The binder covers a two-part surface on an Arm DNA-binding domain-containing protein from Pseudomonadota. One part is a helical stretch with exposed aliphatic and aromatic side chains, flanked by charged ones. The other is a patch of strands and loops rich in hydrogen-bonding groups. All structures and binding outcomes here are computed, not measured.

Target sequence: MALTDIKVKTVKPKDKPYKLADGSGMYLLINTNGSKYWRMKYRFAGKEKMLSLGVYPDVTLADARQKRSEARKILAAGGDPGEAKKEEKIALQMSLKNTFEAIAREWHRSKADRWS

Starting sequence of the 93-residue minibinder: DKEFKKNVKKIIKLIKDYLDEVLKAENVKYDSVIDFLDKLEDKVENLDNKKISKKLIKQAKKALKKYKKSSDFKDFAIFVLKRIIKFFEMMLQ

In silico complex, binder last:
């Protein structure tokens, strides 16, 4: 059975972690401390893999379903959504690093201009 | 210059104390990190380089917003906070 927003919101932790499926390999993992994680099982190149989709409530049921759809689209195109996620993270980290370096150079230049 | 570096050291300590809290937490909420950065933005208002410092903080917020929904948001928040620390440490040279 597919999950509902009410179900996701109201489920309680148990003595052991447990899973609630939403279909197409996606499930909500409820940890013993009450944390709720979205995960998706998938196969790529003959191997079973797991993709972390986010943490409830920052990632809602609707958000998780969108991420599942995006991951399934990558799989249909022959790609690995796990690798695509890693590449996106690295690109954003590099972009921020480059931006901070540009701002640092701007500060150094403004200091040097004061002395010239 | 002496007063500027004293204030920068206070900023660095504030960020490092928050980073220690983030490192200990199992999960880190986007709103909590943004609330911290808002407070940091208020603290840098008194710096001689406030325009540059505020610009950097705004870019950090933009990056966090883009990564808000990611499963490893905590790791990204740590990366951002460490980069902010490095920026302010540069000012002490």
């Amino acid at each position: 059975m597919a999950l509902t927003d009410i179900k996701v919101k109201t489920v309680k932790p148990k003595d052991k972690p447990y899973k609630l499926a939403d279909g197409s390999g996606m499930y909500l993992l409820i940890n013993t401390n009450g944390s709720k994680y979205w995960r998706m099982k998938y196969r790529f190149a003959g191997k079973e893999k797991m993709l972390s989709l986010g943490v409830y409530p920052d990632v809602t049921l609707a958000d998780a379903r969108q991420k599942r759809s995006e991951a399934r689209k990558i799989l249909a195109a022959g790609g690995d959504p796990g690798e695509a996620k890693k590449e996106e993270k690295i690109a954003l980290q590099m972009s921020l690093k480059n931006t901070f370096e540009a701002i640092a150079r701007e500060w150094h230049r403004s200091k040097a201009d004061r002395w010239s | 210059d002496k007063e500027f570096k004293k204030n920068v050291k206070k900023i660095i300590k504030l960020i490092k104390d928050y980073l220690d809290e983030v490192l200990k937490a199992e999960n880190v909420k986007y709103d909590s990190v943004i609330d911290f950065l808002d407070k940091l933005e208020d603290k840098v208002e008194n710096l001689d380089n406030k325009k540059i410092s505020k610009k950097l903080i705004k870019q950090a917020k933009k990056a966090l917003k883009k990564y808000k929904k990611s499963s490893d948001f905590k790791d990204f928040a740590i990366f951002v906070l460490k980069r902010i620390i490095k920026f302010f440490e540069m000012m002490l040279q």

At the outset, binder helices 3 and 4 lie along the target's helical stretch, from Lys89 to Trp107. Binder loops at positions 26–27 and 69–72 reach the strands and nearby residues. Each round alters the reference, meaning the best design so far, and its changes carry forward only if the variant becomes the new reference.

Round 1. Does predicted binding rise after A63G?

Prediction: Yes, it rises, and the variant becomes the reference. Ala63, in binder helix 3, rests against target Leu96, whereas glycine only grazes target Leu92. Binder Ala60 now reaches target Phe100, although binder Phe79 loses Leu96. Removing the methyl group may let the helix settle closer.

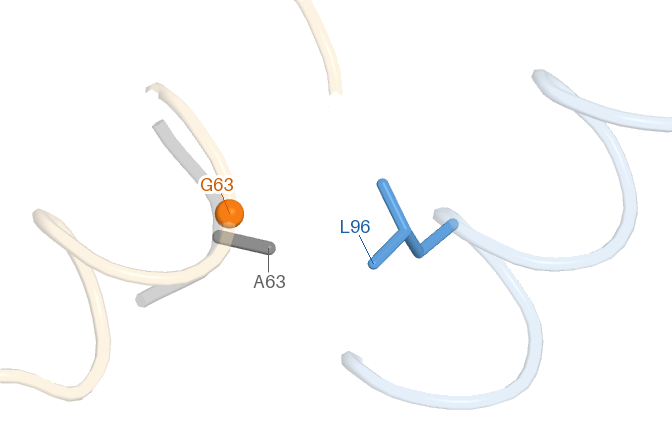
A63G beside target Leu96, with the old side chain gray, the new one orange and target residues blue. These views use one predicted model apiece and draw its polar contacts as dashes; the description keeps to bonds found in a majority of the models.

Round 2. Are E26Q and L56F together expected to improve, impair or maintain binding?

Prediction: They likely impair it severely. Binder loop residue Glu26 hydrogen-bonds to target Asn33, Ser35 and Tyr37, while Leu56 in helix 3 sits against target Phe100 and Ile103. The variant cannot be placed reliably on the target, so its contacts are unknown. Lost charge, added bulk or both could be responsible.

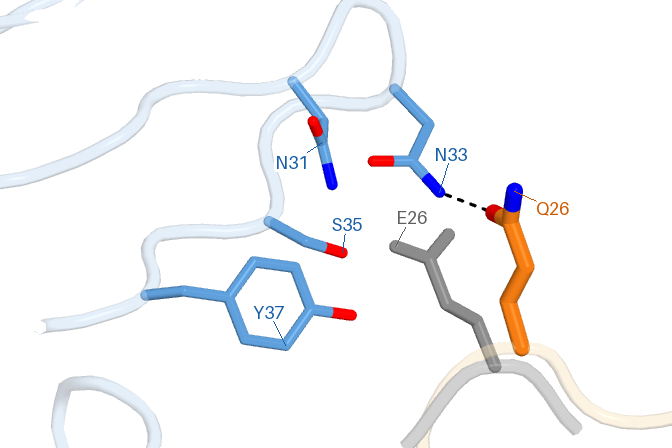
E26Q with target Asn31, Asn33, Ser35 and Tyr37.

Round 3. Gain, loss or no change in modelled binding from Q59Y?

Prediction: Loss. Gln59 in binder helix 3 lies against target Thr99 and Ile103, but tyrosine keeps only Thr99. A rigid ring apparently fits here less well than a slender, flexible chain.

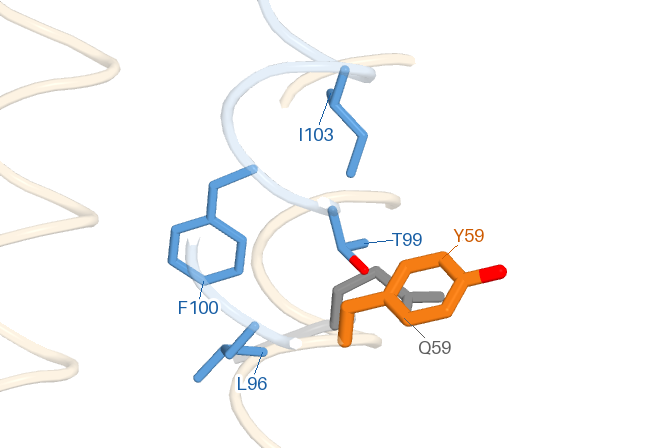
Q59Y with target Leu96, Thr99, Phe100 and Ile103.

Round 4. Does Y30F weaken predicted binding?

Prediction: No, it is essentially unchanged, and the reference stands. In binder helix 2, either ring only brushes target Asp58, so the tyrosine hydroxyl seems to contribute little.

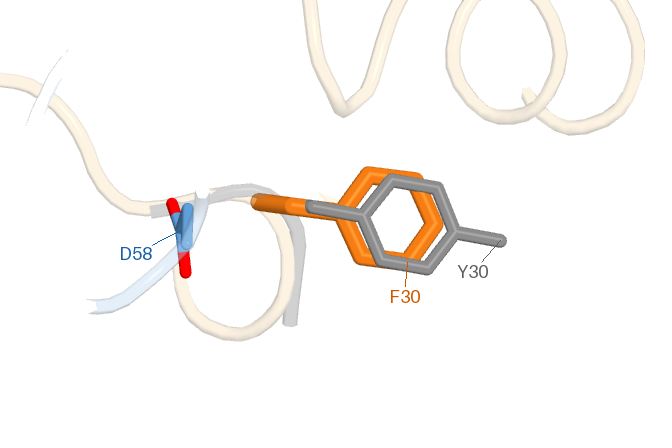
Y30F near target Asp58.

Round 5. Would a variant with Y67K and F79L be expected to lose or gain affinity?

Prediction: It loses affinity. Tyr67 in binder helix 3 covers target Lys89 and Leu92, while lysine retains only Leu92. In helix 4, Leu79 keeps phenylalanine's contact with target Gln93 and adds Leu96. Trading a broad ring for a positive charge near target Lys89 could be costly, but the pair does not isolate that effect.

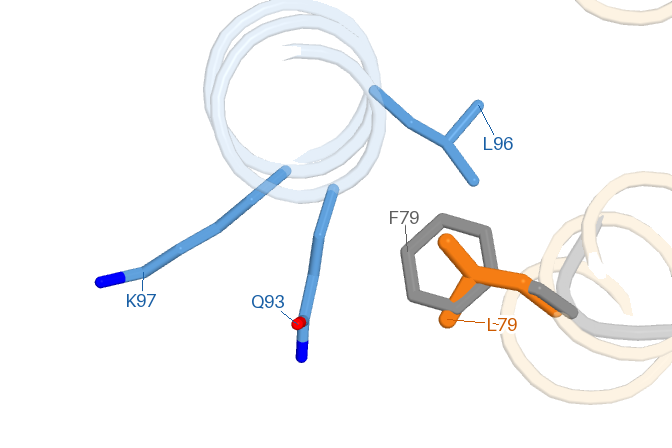
F79L with target Gln93, Leu96 and Lys97.

Round 6. True or false: N49D with R83N would boost predicted affinity.

Prediction: True, affinity goes up, making this the reference. In a binder loop, Asn49 hardly reaches target Trp107, whereas aspartate lies against it and forms a hydrogen bond. In helix 4, Asn83 keeps arginine's contact with target Phe100, giving up a salt bridge to target Glu101 but also a like-charge encounter with target Lys97. The new bond and the relieved repulsion may both help.

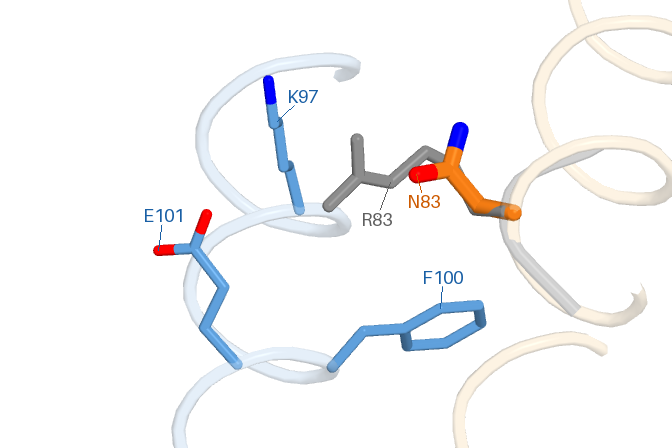
R83N with target Lys97, Phe100 and Glu101.

Round 7. Determine whether modelled binding rises after D49F and K69N.

Prediction: No, it falls. Binder Phe49 spreads over target Trp107, Ser110, Lys111 and Arg114, but loses the hydrogen bond to Trp107. Binder loop residue Lys69 forms a salt bridge with target Asp63 and a hydrogen bond to the backbone of target Asp58; asparagine merely contacts target Val59. The wider packing does not seem to repay these polar losses.

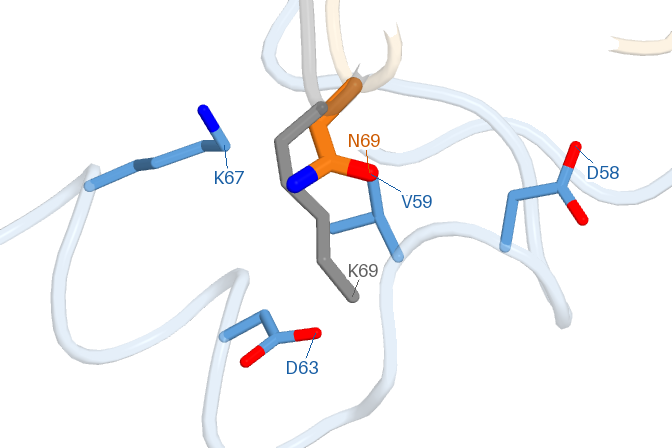
K69N with target Asp58, Val59, Asp63 and Lys67.

Round 8. Estimate whether D72W improves, impairs or maintains binding.

Prediction: It likely impairs binding greatly. Binder loop residue Asp72 pairs with target Lys85 and touches target Lys89. Tryptophan contacts both, plus Leu92, but cannot form a salt bridge. Binder Asn27 and Lys69 also lose hydrogen bonds, suggesting that the bulky ring disturbs both loops.

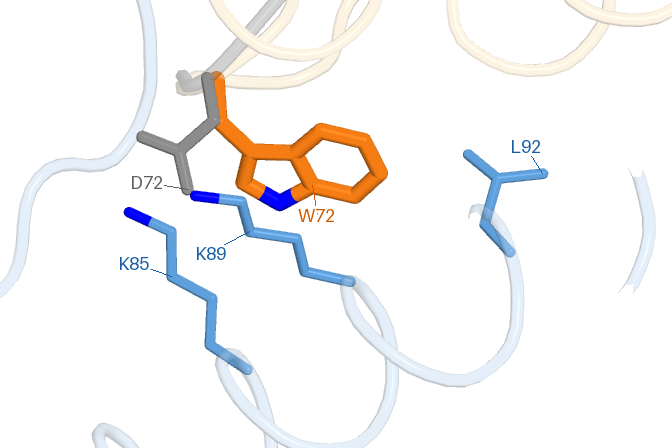
D72W with target Lys85, Lys89 and Leu92.

Round 9. Gain, loss or no change in predicted affinity from V28I with F79L?

Prediction: No appreciable change, so neither is kept. Binder loop position 28 skims target Asp58 with either side chain. Binder Leu79 preserves contact with target Gln93 and Leu96 and adds Lys97. Leucine looks tolerable here, which casts more suspicion on Y67K in round 5.

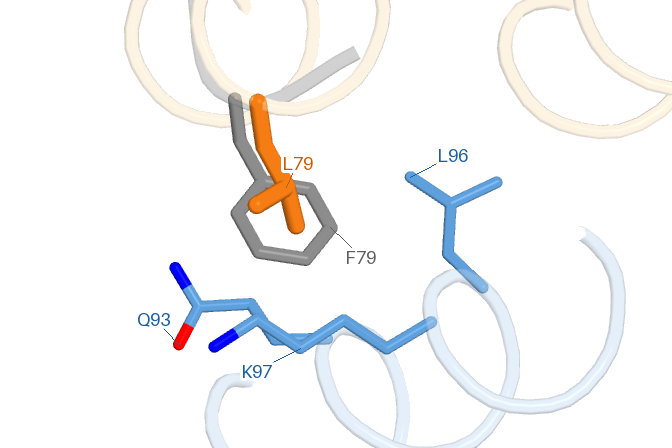
F79L with target Gln93, Leu96 and Lys97.

Round 10. Does L56A make this a weaker binder in the model?

Prediction: Yes, much weaker. Binder Ala56 still touches target Phe100 and Ile103, as leucine does, so the list of partners does not explain the drop. Alanine probably fills too little of the space between them and buries less hydrophobic surface.

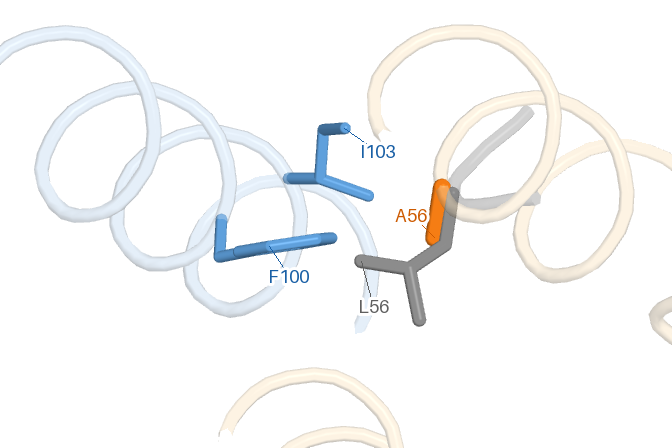
L56A with target Phe100 and Ile103.

Round 11. Is affinity predicted to be lost or gained with K58N, I84M and E89K?

Prediction: Neither, and the reference stays. Binder positions 58, in helix 3, and 89, in helix 4, have no lasting target contact before or after. Met84, also in helix 4, meets target Phe100 as isoleucine does, a plausible exchange of one hydrophobic chain for another.

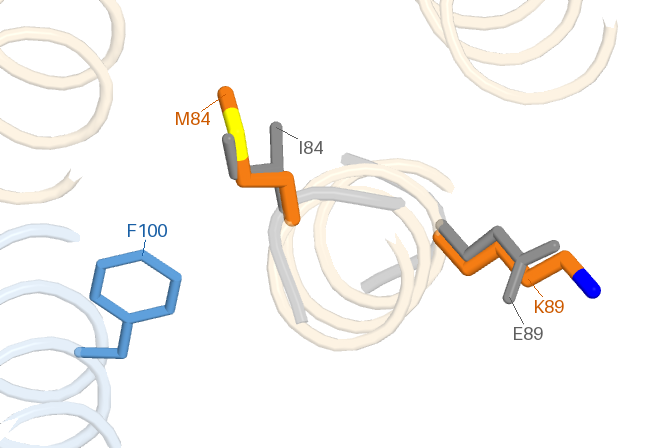
I84M and E89K, with target Phe100.

Round 12. True or false: E26Q with S71T would raise computed affinity.

Prediction: False; affinity goes down. Binder Glu26 hydrogen-bonds to target Asn31, Asn33 and Tyr37, but glutamine holds no stable contact. In the other binder loop, Thr71 keeps serine's hydrogen bond to target Lys85, loses the one to the backbone of target Ser52, and shifts from target Leu53 to Gly54. Both sites shed hydrogen bonds, so either could account for the decline.

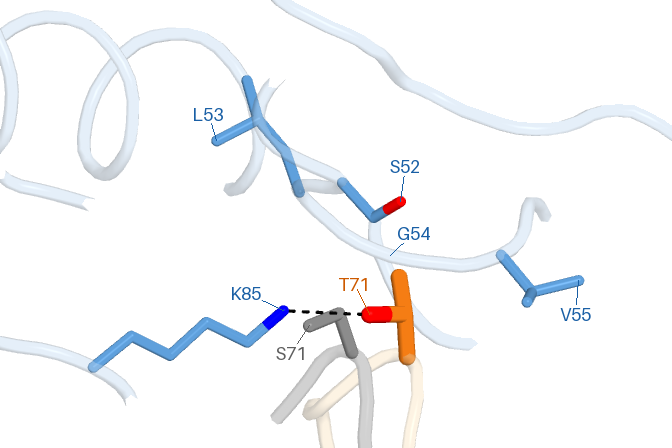
S71T with target Ser52, Leu53, Gly54 and Lys85.

Round 13. Determine whether predicted binding rises after I52M and D72Y.

Prediction: No, it falls sharply. In binder helix 3, Met52 keeps isoleucine's contacts with target Glu106 and Trp107 and adds Ile103. Binder Tyr72 touches target Lys85 and Lys89 without aspartate's salt bridge. The resemblance to round 8 points toward position 72, though methionine may contribute.

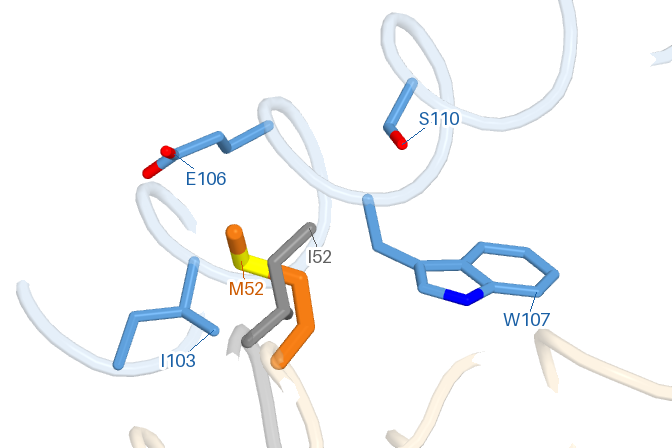
I52M with target Ile103, Glu106, Trp107 and Ser110.

Round 14. Estimate whether E26H with N27W improves, impairs or maintains binding.

Prediction: The pair likely impairs it. Binder His26 only grazes target Asn33 and Tyr37, without glutamate's hydrogen bonds. Binder Asn27 bonds to target Ser35 and Tyr37 and rests on Tyr37 and Val55; tryptophan keeps only Val55. Both residues thus lose their polar hold on the target.

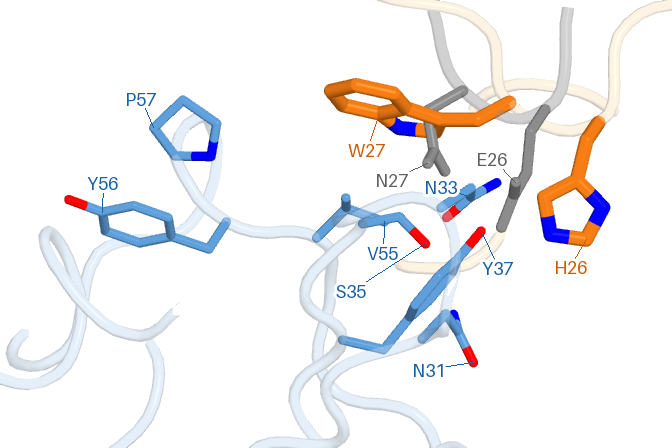
E26H and N27W with target Asn31, Asn33, Ser35, Tyr37 and Val55.

Round 15. Gain, loss or no change in modelled binding from N27I?

Prediction: No real change, and the reference is retained. Binder Ile27 gives up asparagine's hydrogen bonds but nestles against target Ser35 and Val55. Those bonds appear replaceable by packing, which hints that losing Glu26 matters in round 14.

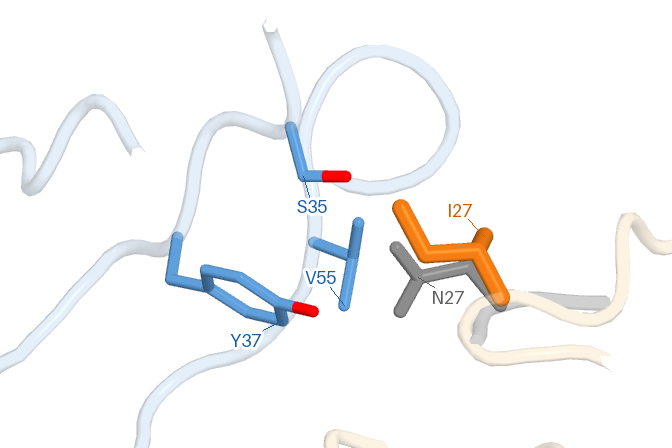
N27I with target Ser35, Tyr37 and Val55.

Round 16. Do N27M and K69Q weaken predicted binding?

Prediction: Yes, it is weaker. Binder Met27 loses asparagine's bonds and scarcely reaches target Val55. Binder Gln69 still bonds to the backbone of target Asp58, but a neutral hydrogen bond replaces lysine's salt bridge to target Asp63. As in round 7, the missing charge is a plausible cause, though not an isolated one.

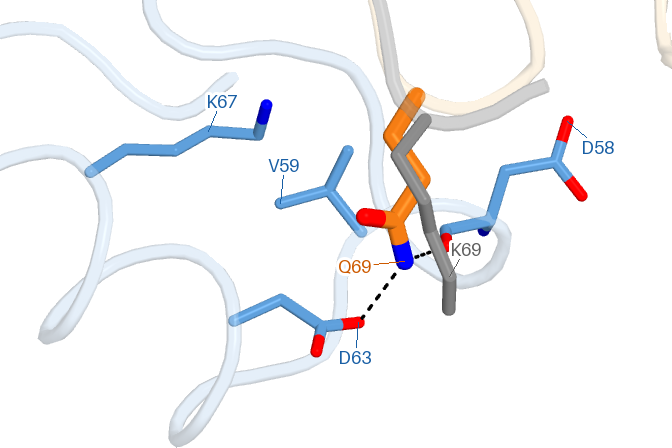
K69Q with target Asp58, Val59, Asp63 and Lys67.

Round 17. Would the G63V variant be expected to lose or gain affinity?

Prediction: It loses affinity. Binder Val63 presses on target Leu96, which glycine only brushes, while binder Tyr67 loses target Lys89 and binder Ser71 no longer packs against target Ser52. With glycine also preferred to alanine, a side chain here seems to prop the helices apart.

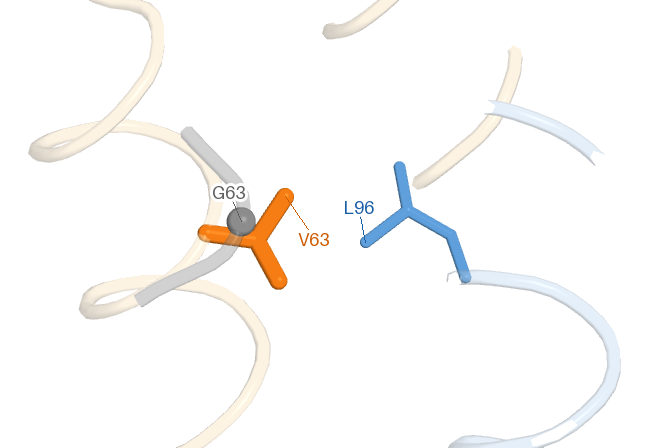
G63V beside target Leu96.

Round 18. True or false: N27I, S70R and F76I together would boost predicted affinity.

Prediction: True, affinity goes up, and this becomes the reference. Binder Ile27 trades hydrogen bonds for packing on target Ser35, Tyr37 and Val55. In the other loop, binder Ser70 hardly meets target Lys67, whereas arginine forms a salt bridge with target Glu88, bonds to the backbone of target Lys85 and lies along target Lys89 and Leu92. In helix 4, Ile76 keeps phenylalanine's contact with target Leu92 but loses Gln93. N27I alone is about neutral, so Arg70 is an appealing explanation, but its effect cannot be separated from that of Ile76.

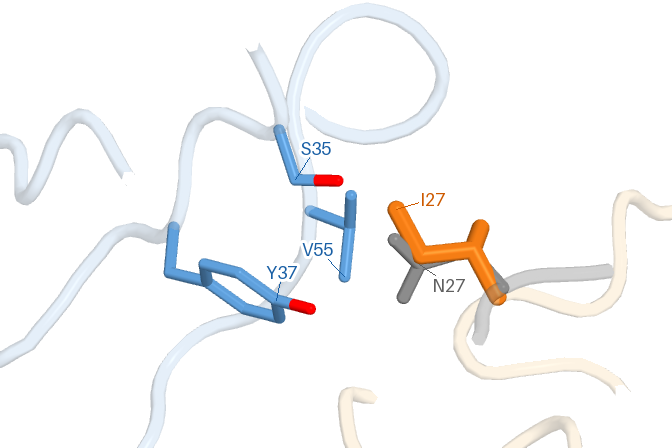
N27I with target Ser35, Tyr37 and Val55.

Round 19. Determine whether computed binding rises after K29H and K68R.

Prediction: Yes, it rises, and the variant becomes the reference. Binder loop residue Lys29 only skims target Asp58, while histidine rests against it and forms a hydrogen bond. Binder loop position 68 has no persistent target contact as lysine or arginine. The contacts suggest histidine is responsible, though it is not tested alone.

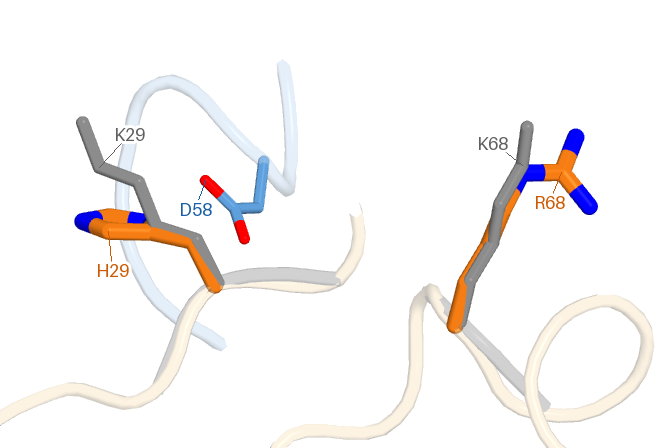
K29H and K68R, with target Asp58.

This reference is the best design overall, predicted to bind far better than the start and with a confidently modelled interface. It carries N27I, K29H, N49D, A63G, K68R, S70R, F76I and R83N.

Final sequence: DKEFKKNVKKIIKLIKDYLDEVLKAEIVHYDSVIDFLDKLEDKVENLDDKKISKKLIKQAKKGLKKYRKRSDFKDIAIFVLKNIIKFFEMMLQ

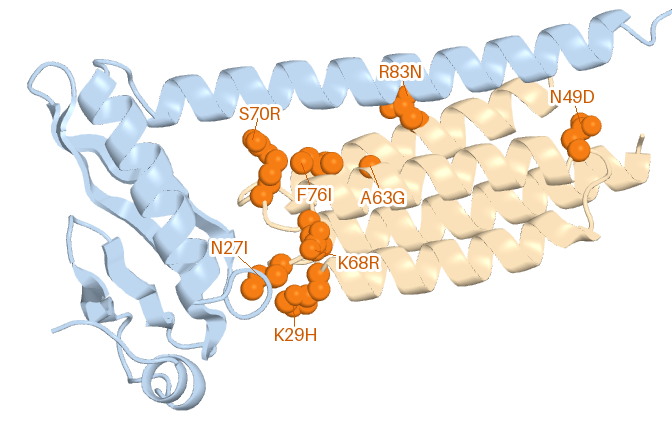
The whole final complex, with the target pale blue, the binder pale orange and side chains that differ from the start as orange spheres.

Along the target's helical stretch, the predictions favor closely fitted packing. Binder Leu56 should fill the space by target Phe100 and Ile103, with a flexible Gln59 nearby and glycine at 63 opposite target Leu96. Binder Tyr67 covers target Leu92 and Leu96, while Ile52, Phe87, Met90 and Met91 cover the region from target Ile103 to Trp107. Binder positions 79 and 84 appear to accept other hydrophobic chains.

Around that core, the favored designs match polar partners. Binder Glu26 bonds to target Asn33 and Tyr37, His29 to target Asp58, Asp49 to target Trp107, and Ser71 to the backbone of target Ser52. Binder Lys69 and Arg70 answer target Asp63 and Glu88, Asp72 sits by target Lys85 and Lys89, and neutral Asn83 avoids repelling target Lys97. Binder position 27 accepts asparagine or isoleucine. Many of these preferences come from combined changes and remain tentative.

The predictions argue against shrinking binder Leu56, enlarging Gly63, placing aromatic rings at 59 or 72, and, less certainly, removing the charges at 26 and 69. On this surface, touching more residues appears to matter less than fitting the space and keeping the polar pairs.